# Mutating a minibinder against Streptomyces spore-associated protein A

The starting design is a 79-residue minibinder that lays its fourth strand alongside a strand of spore-associated protein A from Streptomyces, with its helix resting on the neighbouring surface.

Target sequence: MANLCGAEYDTITLALRLPTDASRLGTLWVYGGNGAGSSQNTCSVFDNNTGTSKWMKLQLCDNYTNTPCDVDQGTFSQYAGPVWQKPGGCGTVTALMKASSSSSTYLINRVADNVTNCN

Starting binder sequence: NLEFTTPSGIVLVQKSKEAIEVVDENGKTIKAALGTWKLTKGGKERRVKFEVHAEDDSPEKIKERVEDAAEDFSESIFN

On strand 4, binder K49 makes backbone hydrogen bonds with target T13 and A15, and binder E51 pairs with target R110. The helix brings charged side chains to target R17, D21 and R24, and sets its F73 against target A15, R17 and W29.

All structures and binding changes here come from computation, not measurement. Each mutant is made from, and compared with, the best design so far, called the reference. Mutations are always in the binder.

1. E51R replaces a strand 4 glutamate that lies against target L16 and forms a salt bridge with target R110. Is the mutant predicted to bind less or more avidly than the reference? Far less avidly. It cannot be placed reliably on the target, probably because a positive side chain now faces an arginine, turning attraction into repulsion.

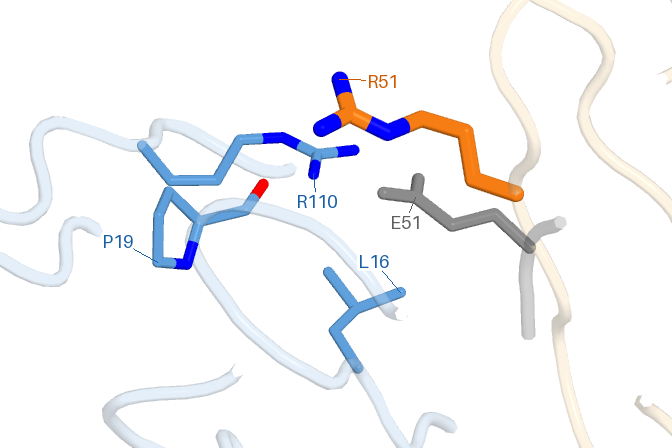
E51R, overlaid on the earlier pose near target L16, P19 and R110, with the old side chain gray, the new one orange and target residues blue. Here and below, any dashes link polar atoms that lie close in one sampled model; a bond that most other predictions lack is treated as absent in the text.

2. V22M changes a strand 2 valine that grazes target R110. K49F replaces the lysine that pairs with the target strand, rests on target L14 and hydrogen-bonds to the backbone of target N114. Should we expect a better binder, a worse one or an equivalent? A far worse one. No dependable binding arrangement emerges. A phenyl ring cannot donate lysine's hydrogen bond, which may matter, though methionine could share the blame.

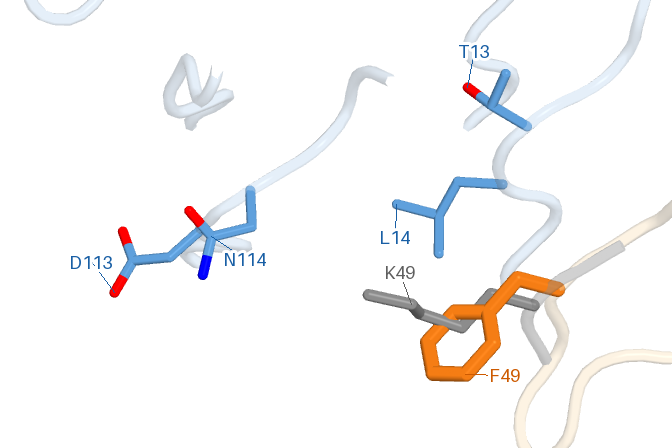
K49F beside target T13, L14, D113 and N114.

3. R47K exchanges a strand 4 arginine that only brushes target I12 and T13. Which way does predicted affinity shift? Upward, and this mutant becomes the reference. Lysine touches the same residues just as lightly. Binder V48 gains contact with target L14, while binder E25 loses its packing against target S23. The strand may settle differently, but the contacts offer no clear explanation.

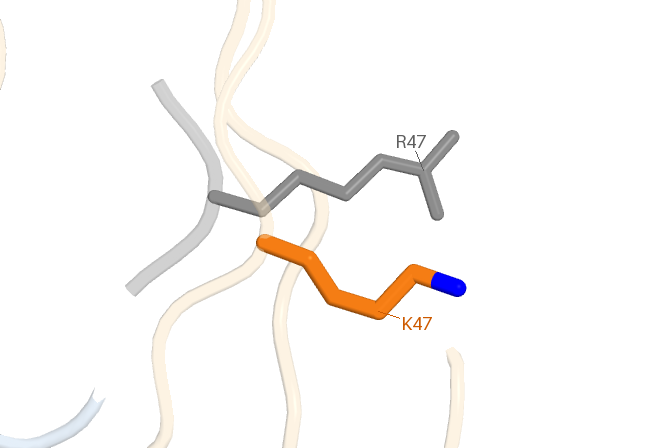
R47K, with no target residue close enough to be drawn.

4. V48A trims the strand 4 valine that now rests on target L14. Is modelled binding preserved, improved or reduced? Reduced. Alanine contacts target I12 instead, and despite some new packing elsewhere, binder K49 loses its hydrogen bonds to target T13 and N114. Valine's branched side chain favors a strand conformation and plausibly keeps this edge aligned.

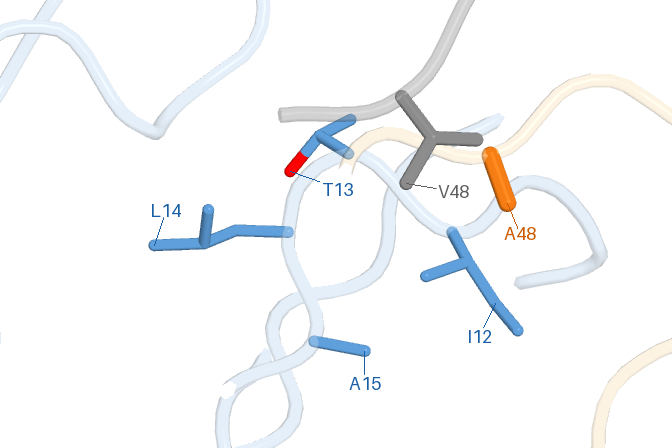
V48A beside target I12, T13, L14 and A15.

5. V23L alters a strand 2 valine that skims target P19. In the helix, A69Q replaces an alanine just reaching target R17, and S76D a serine against target W29. Do these mutations make a better predicted binder? Yes, and all three are carried forward. Binder L23 meets target N109, Q69 lies along target R17, and D76 stays on target W29. Binder V22 also settles against target R110, although some like charges draw closer elsewhere. The longer side chains may fill gaps, but none can be credited alone.

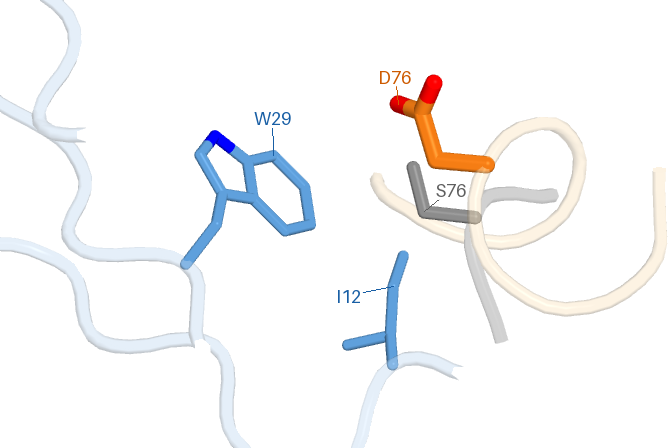
S76D beside target I12 and W29.

6. K47P, E51N and H53Q all fall in strand 4. The lysine brushes target I12 and T13, the glutamate contacts target L16 and R110, and the histidine rests on target T20 while bonding to the backbone of target D21. Is the mutant expected to outperform the reference at binding? No, it falls far short. P47 remains peripheral, N51 loses the salt bridge, and Q53 finds no lasting partner. Binder K49 also lets go of target N114. The lost charge pair is one likely cost, and proline's poor fit in strands may be another.

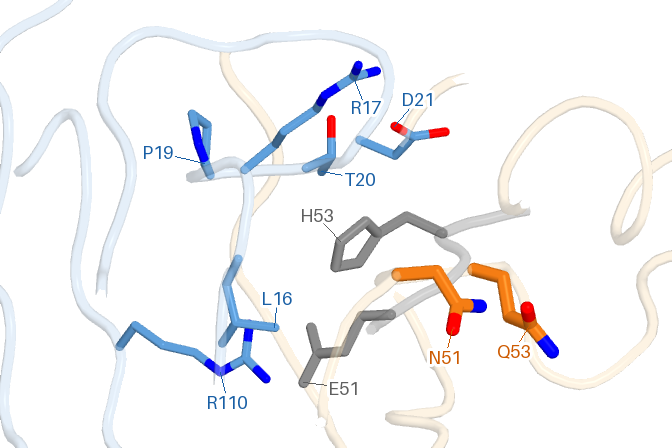
H53Q and E51N among target L16, R17, T20, D21 and R110.

7. I20F enlarges a strand 2 residue that grazes target R110, E25D shortens a loop residue hydrogen-bonded to target S23, and E51R replaces the glutamate contacting target L16 and R110. Is predicted binding less or more avid? Far less avid. The mutant has no trustworthy placement. E51R alone did the same to the starting design, so it is probably sufficient here, and we learn little about its companions.

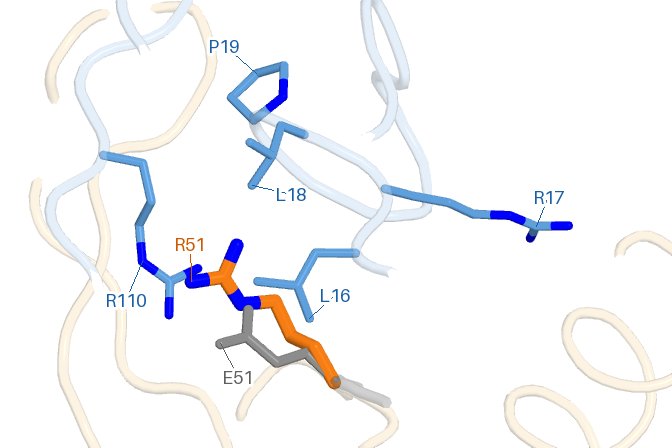
E51R, overlaid on the earlier pose near target L16, R17, L18, P19 and R110.

8. I30V shortens a strand 3 isoleucine that sits against target T20. Is the predicted binder better, worse or equivalent? Better, so V30 joins the reference. Valine keeps only a faint touch on target T20, and no new contact appears to explain the gain.

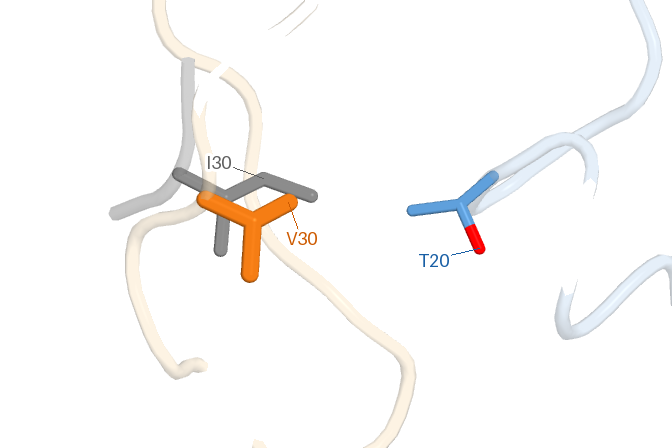
I30V beside target T20.

9. E25I replaces the loop partner of target S23. Q69R changes a glutamine that lies along target R17 and hydrogen-bonds to target D21, and D72W replaces a helix aspartate bridging target R17 and R24. Where does predicted affinity move? Sharply downward. Yet new contacts are plentiful: I25 meets target P19, S23 and L25, and W72 spreads over target A15, R17, T27 and W29. R69 pairs with target D21 but also crowds the like charge of target R17. The added packing probably cannot repay the loss of an acid between two arginines, especially with another positive charge arriving.

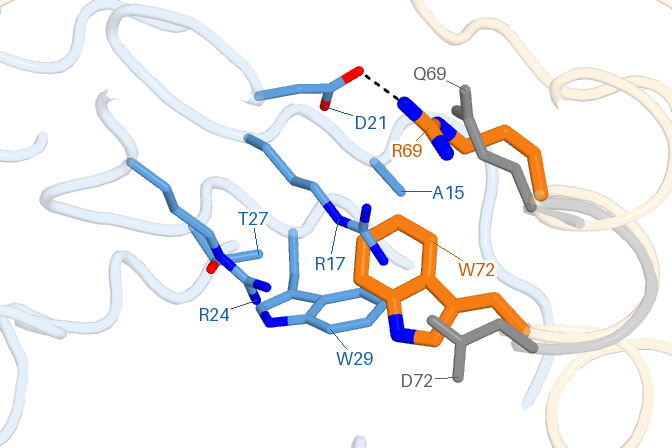
D72W and Q69R, with the old binder overlaid on the new pose, among target A15, R17, D21, R24, T27 and W29.

10. E25Q alters the residue bonded to target S23, F50L a strand 4 phenylalanine resting on target A15, and D72K the aspartate paired with target R17 and R24. Is computed binding preserved, improved or reduced? Greatly reduced. No reliable complex is predicted. Lysine facing two arginines is the likeliest cause, though the other mutations may contribute.

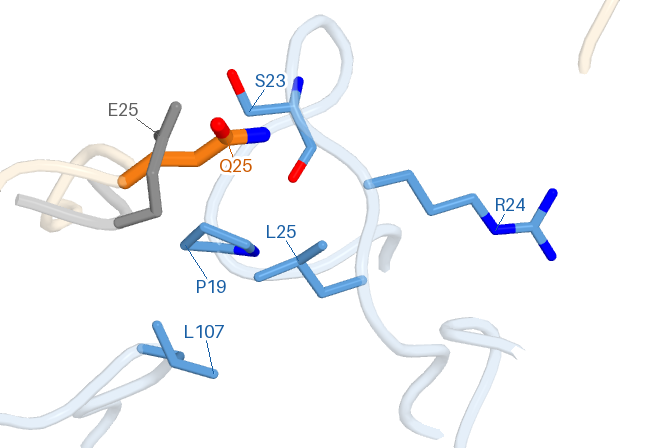
E25Q, overlaid on the earlier pose near target P19, S23, R24, L25 and L107.

11. L34Q replaces a strand 3 leucine that skims target L16, and H53L the strand 4 histidine against target T20. Does the pair make a better binder in the prediction? Yes, and both enter the reference. Q34 lightly touches target L16 and R110, while L53 keeps the contact with target T20. Binder F73 regains target R17, although binder D56 now sits near the like charge of target D21. Leucine may suit threonine's methyl group, and glutamine a partly exposed site, but their effects cannot be separated.

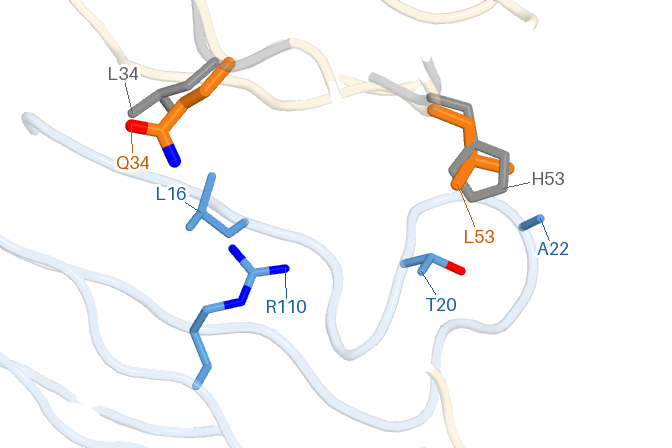
H53L and L34Q among target L16, T20, A22 and R110.

12. K49R, E51F and L53A change three strand 4 residues: the lysine paired with the target strand, the glutamate bridged to target R110, and the leucine on target T20. Should this mutant outperform the reference at binding? No, it is predicted to do far worse. R49 keeps lysine's contacts and adds a hydrogen bond to the backbone of target D113. However, F51 only grazes target L16 and D21, and A53 holds no lasting contact. Those losses seem the more likely explanation.

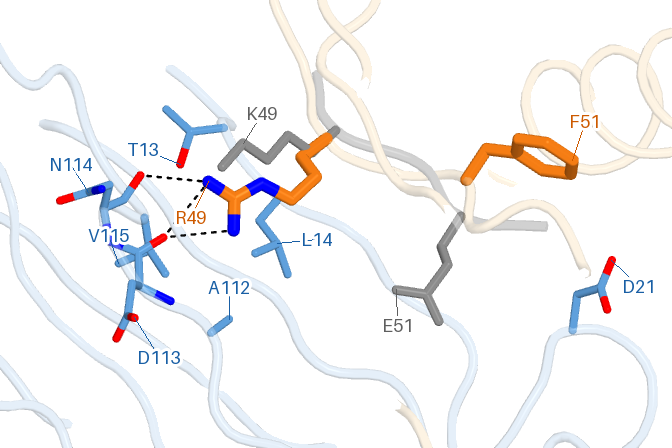
K49R and E51F among target T13, L14, D21, D113 and N114.

13. R65F replaces a helix arginine that forms a salt bridge with target D21 while lying close to the positive target R17. Is the mutant expected to bind less or more avidly? Less avidly. Phenylalanine scarcely reaches target D21. The salt bridge is apparently worth more than relief from the neighbouring repulsion.

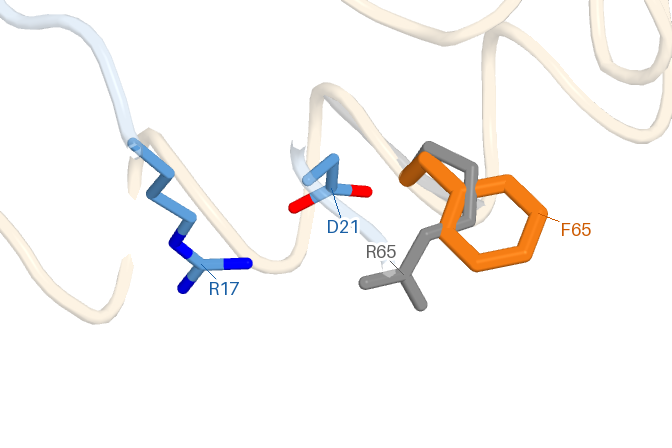
R65F beside target R17 and D21.

14. E18K reverses the charge of a strand 2 residue with no persistent target contact. Is the modelled binder better, worse or equivalent? About equivalent, so the reference keeps E18. Lysine finds no partner either, though binder E51 picks up contact with target L16. Charge probably matters little this far from the interface.

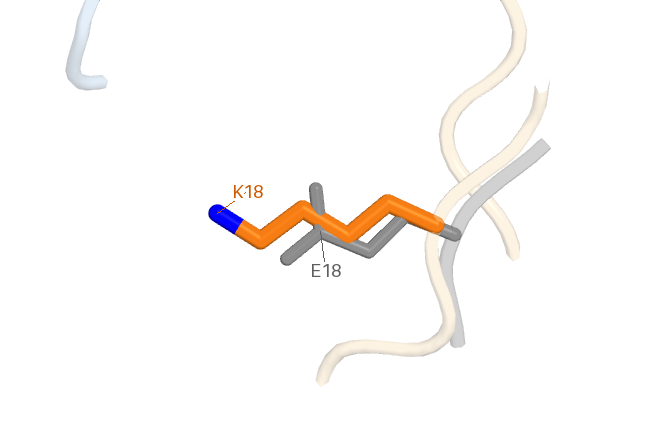
E18K, with no target residue near enough to be drawn.

15. K47T changes the strand 4 lysine that brushes target I12, T13 and N117. In which direction does predicted affinity shift? Neither, to any clear degree, and K47 stays. Threonine still skims target I12 and T13. Such light contacts may leave room for substitution, though they do not explain why lysine earlier beat arginine.

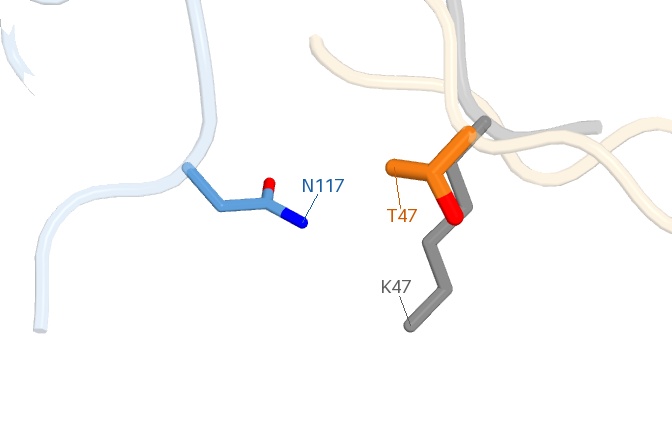
K47T beside target N117.

16. L23N, L53P and D76P replace residues resting on target N109, T20 and W29, respectively. Is predicted binding preserved, improved or reduced? Reduced. N23 makes only glancing contacts, P53 shifts to target D21, and P76 remains on target W29. Proline lacks a backbone hydrogen-bond donor and could disturb the strand or the helix, while looser packing at binder position 23 may add to the cost.

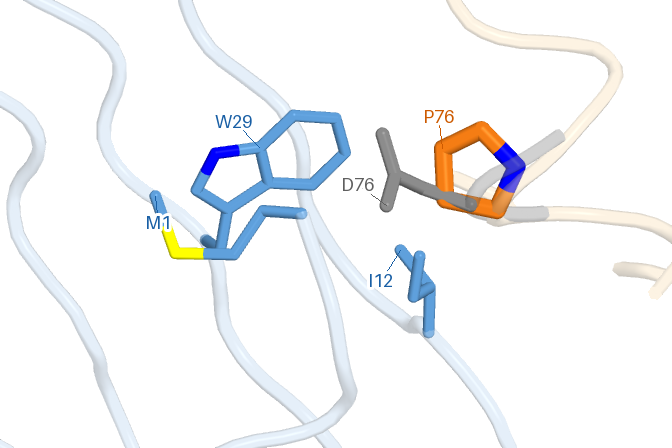
D76P beside target M1, I12 and W29.

17. L23N again replaces the leucine on target N109, this time with E51Q at the salt bridge to target R110. Do they make a better predicted binder? No, a worse one. N23 only brushes target P19 and N109. Q51 lies against target L16 and hydrogen-bonds to target R110 and the backbone of target R17. These neutral bonds may only partly replace the charge pair, but the missing leucine could also account for the decline.

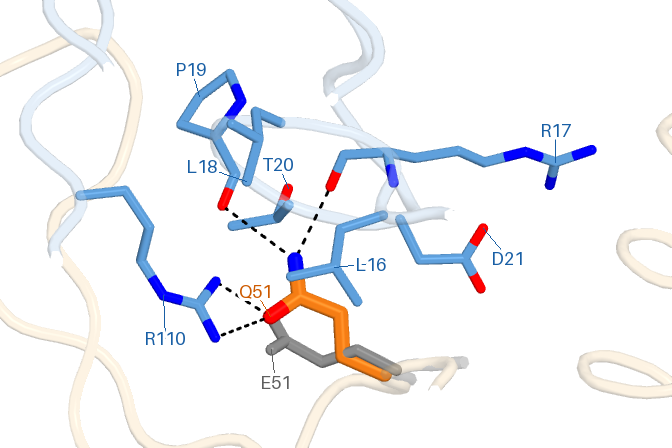
E51Q among target L16, R17, P19 and R110.

18. F50R and L53G replace the strand 4 residues on target A15 and T20, and D72T replaces the helix partner of target R17 and R24. Does the mutant outperform the reference in computed binding? No, it underperforms by a wide margin. Its position on the target becomes uncertain. Adding a positive charge and removing a negative one near the target's arginines is probably unfavorable, and glycine may loosen the strand.

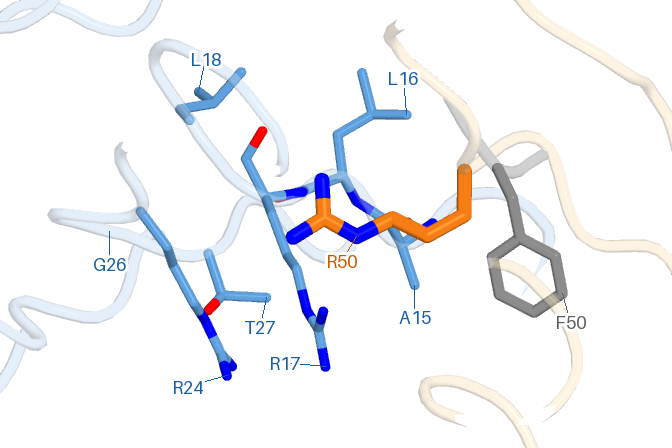
F50R, overlaid on the earlier pose near target A15, R17, R24 and T27.

19. V30Y enlarges the strand 3 valine that grazes target T20, while Q69A trims the glutamine touching target R17 and bonded to target D21. Is modelled binding less or more avid? Less avid. Tyrosine gets no firmer hold on target T20, and alanine loses the hydrogen bond and hardly reaches target R17. Binder L23 and F50 also lose their packing. This fits a useful role for Q69, although the tyrosine may itself shift the fit.

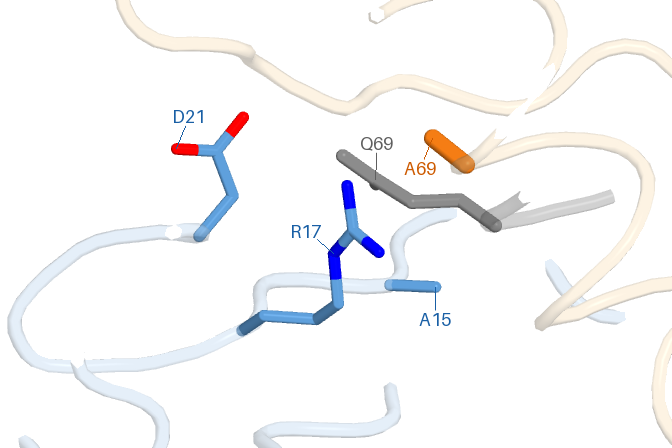
Q69A beside target A15, R17 and D21.

The best design overall is mutant 11, which carries V23L, I30V, L34Q, R47K, H53L, A69Q and S76D and is predicted to bind far better than the start, with a confidently modelled interface.

Final binder sequence: NLEFTTPSGIVLVQKSKEAIEVLDENGKTVKAAQGTWKLTKGGKERKVKFEVLAEDDSPEKIKERVEDQAEDFSEDIFN

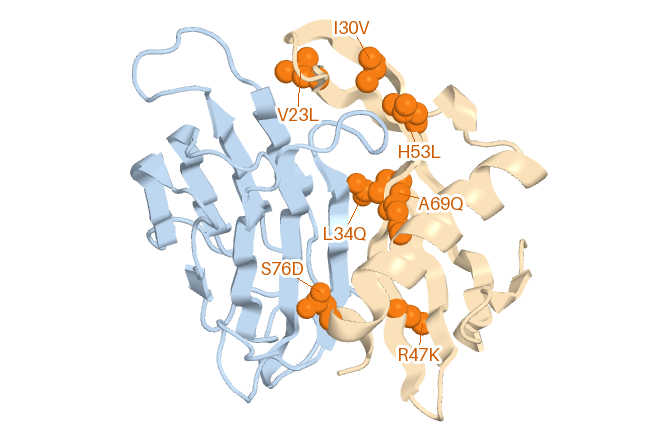
The final complex, with the target pale blue, the binder pale orange and side chains that differ from the start as orange spheres.

The predictions favor a binder that pairs strand with strand and complements the target's charges. On strand 4, that means valine at 48 against target L14, K49 holding the backbone pairing, F50 over target A15, and above all glutamate at 51 facing target R110. On the helix, they favor arginine at 65 for target D21 and an acid at 72 for target R17 and R24, although position 72 is only ever changed alongside others. Binder D68 and F73 add a salt bridge and aromatic packing, but go untested.

Around this core, the predictions lean toward valine at binder position 30 and, on evidence from combined mutations, leucine at 23 and 53 and glutamine at 69. They argue against reversing or removing the charges at 51 and 72, shrinking 48 or 53, putting proline into the contacting strand or helix, and trading a salt bridge for aromatic bulk.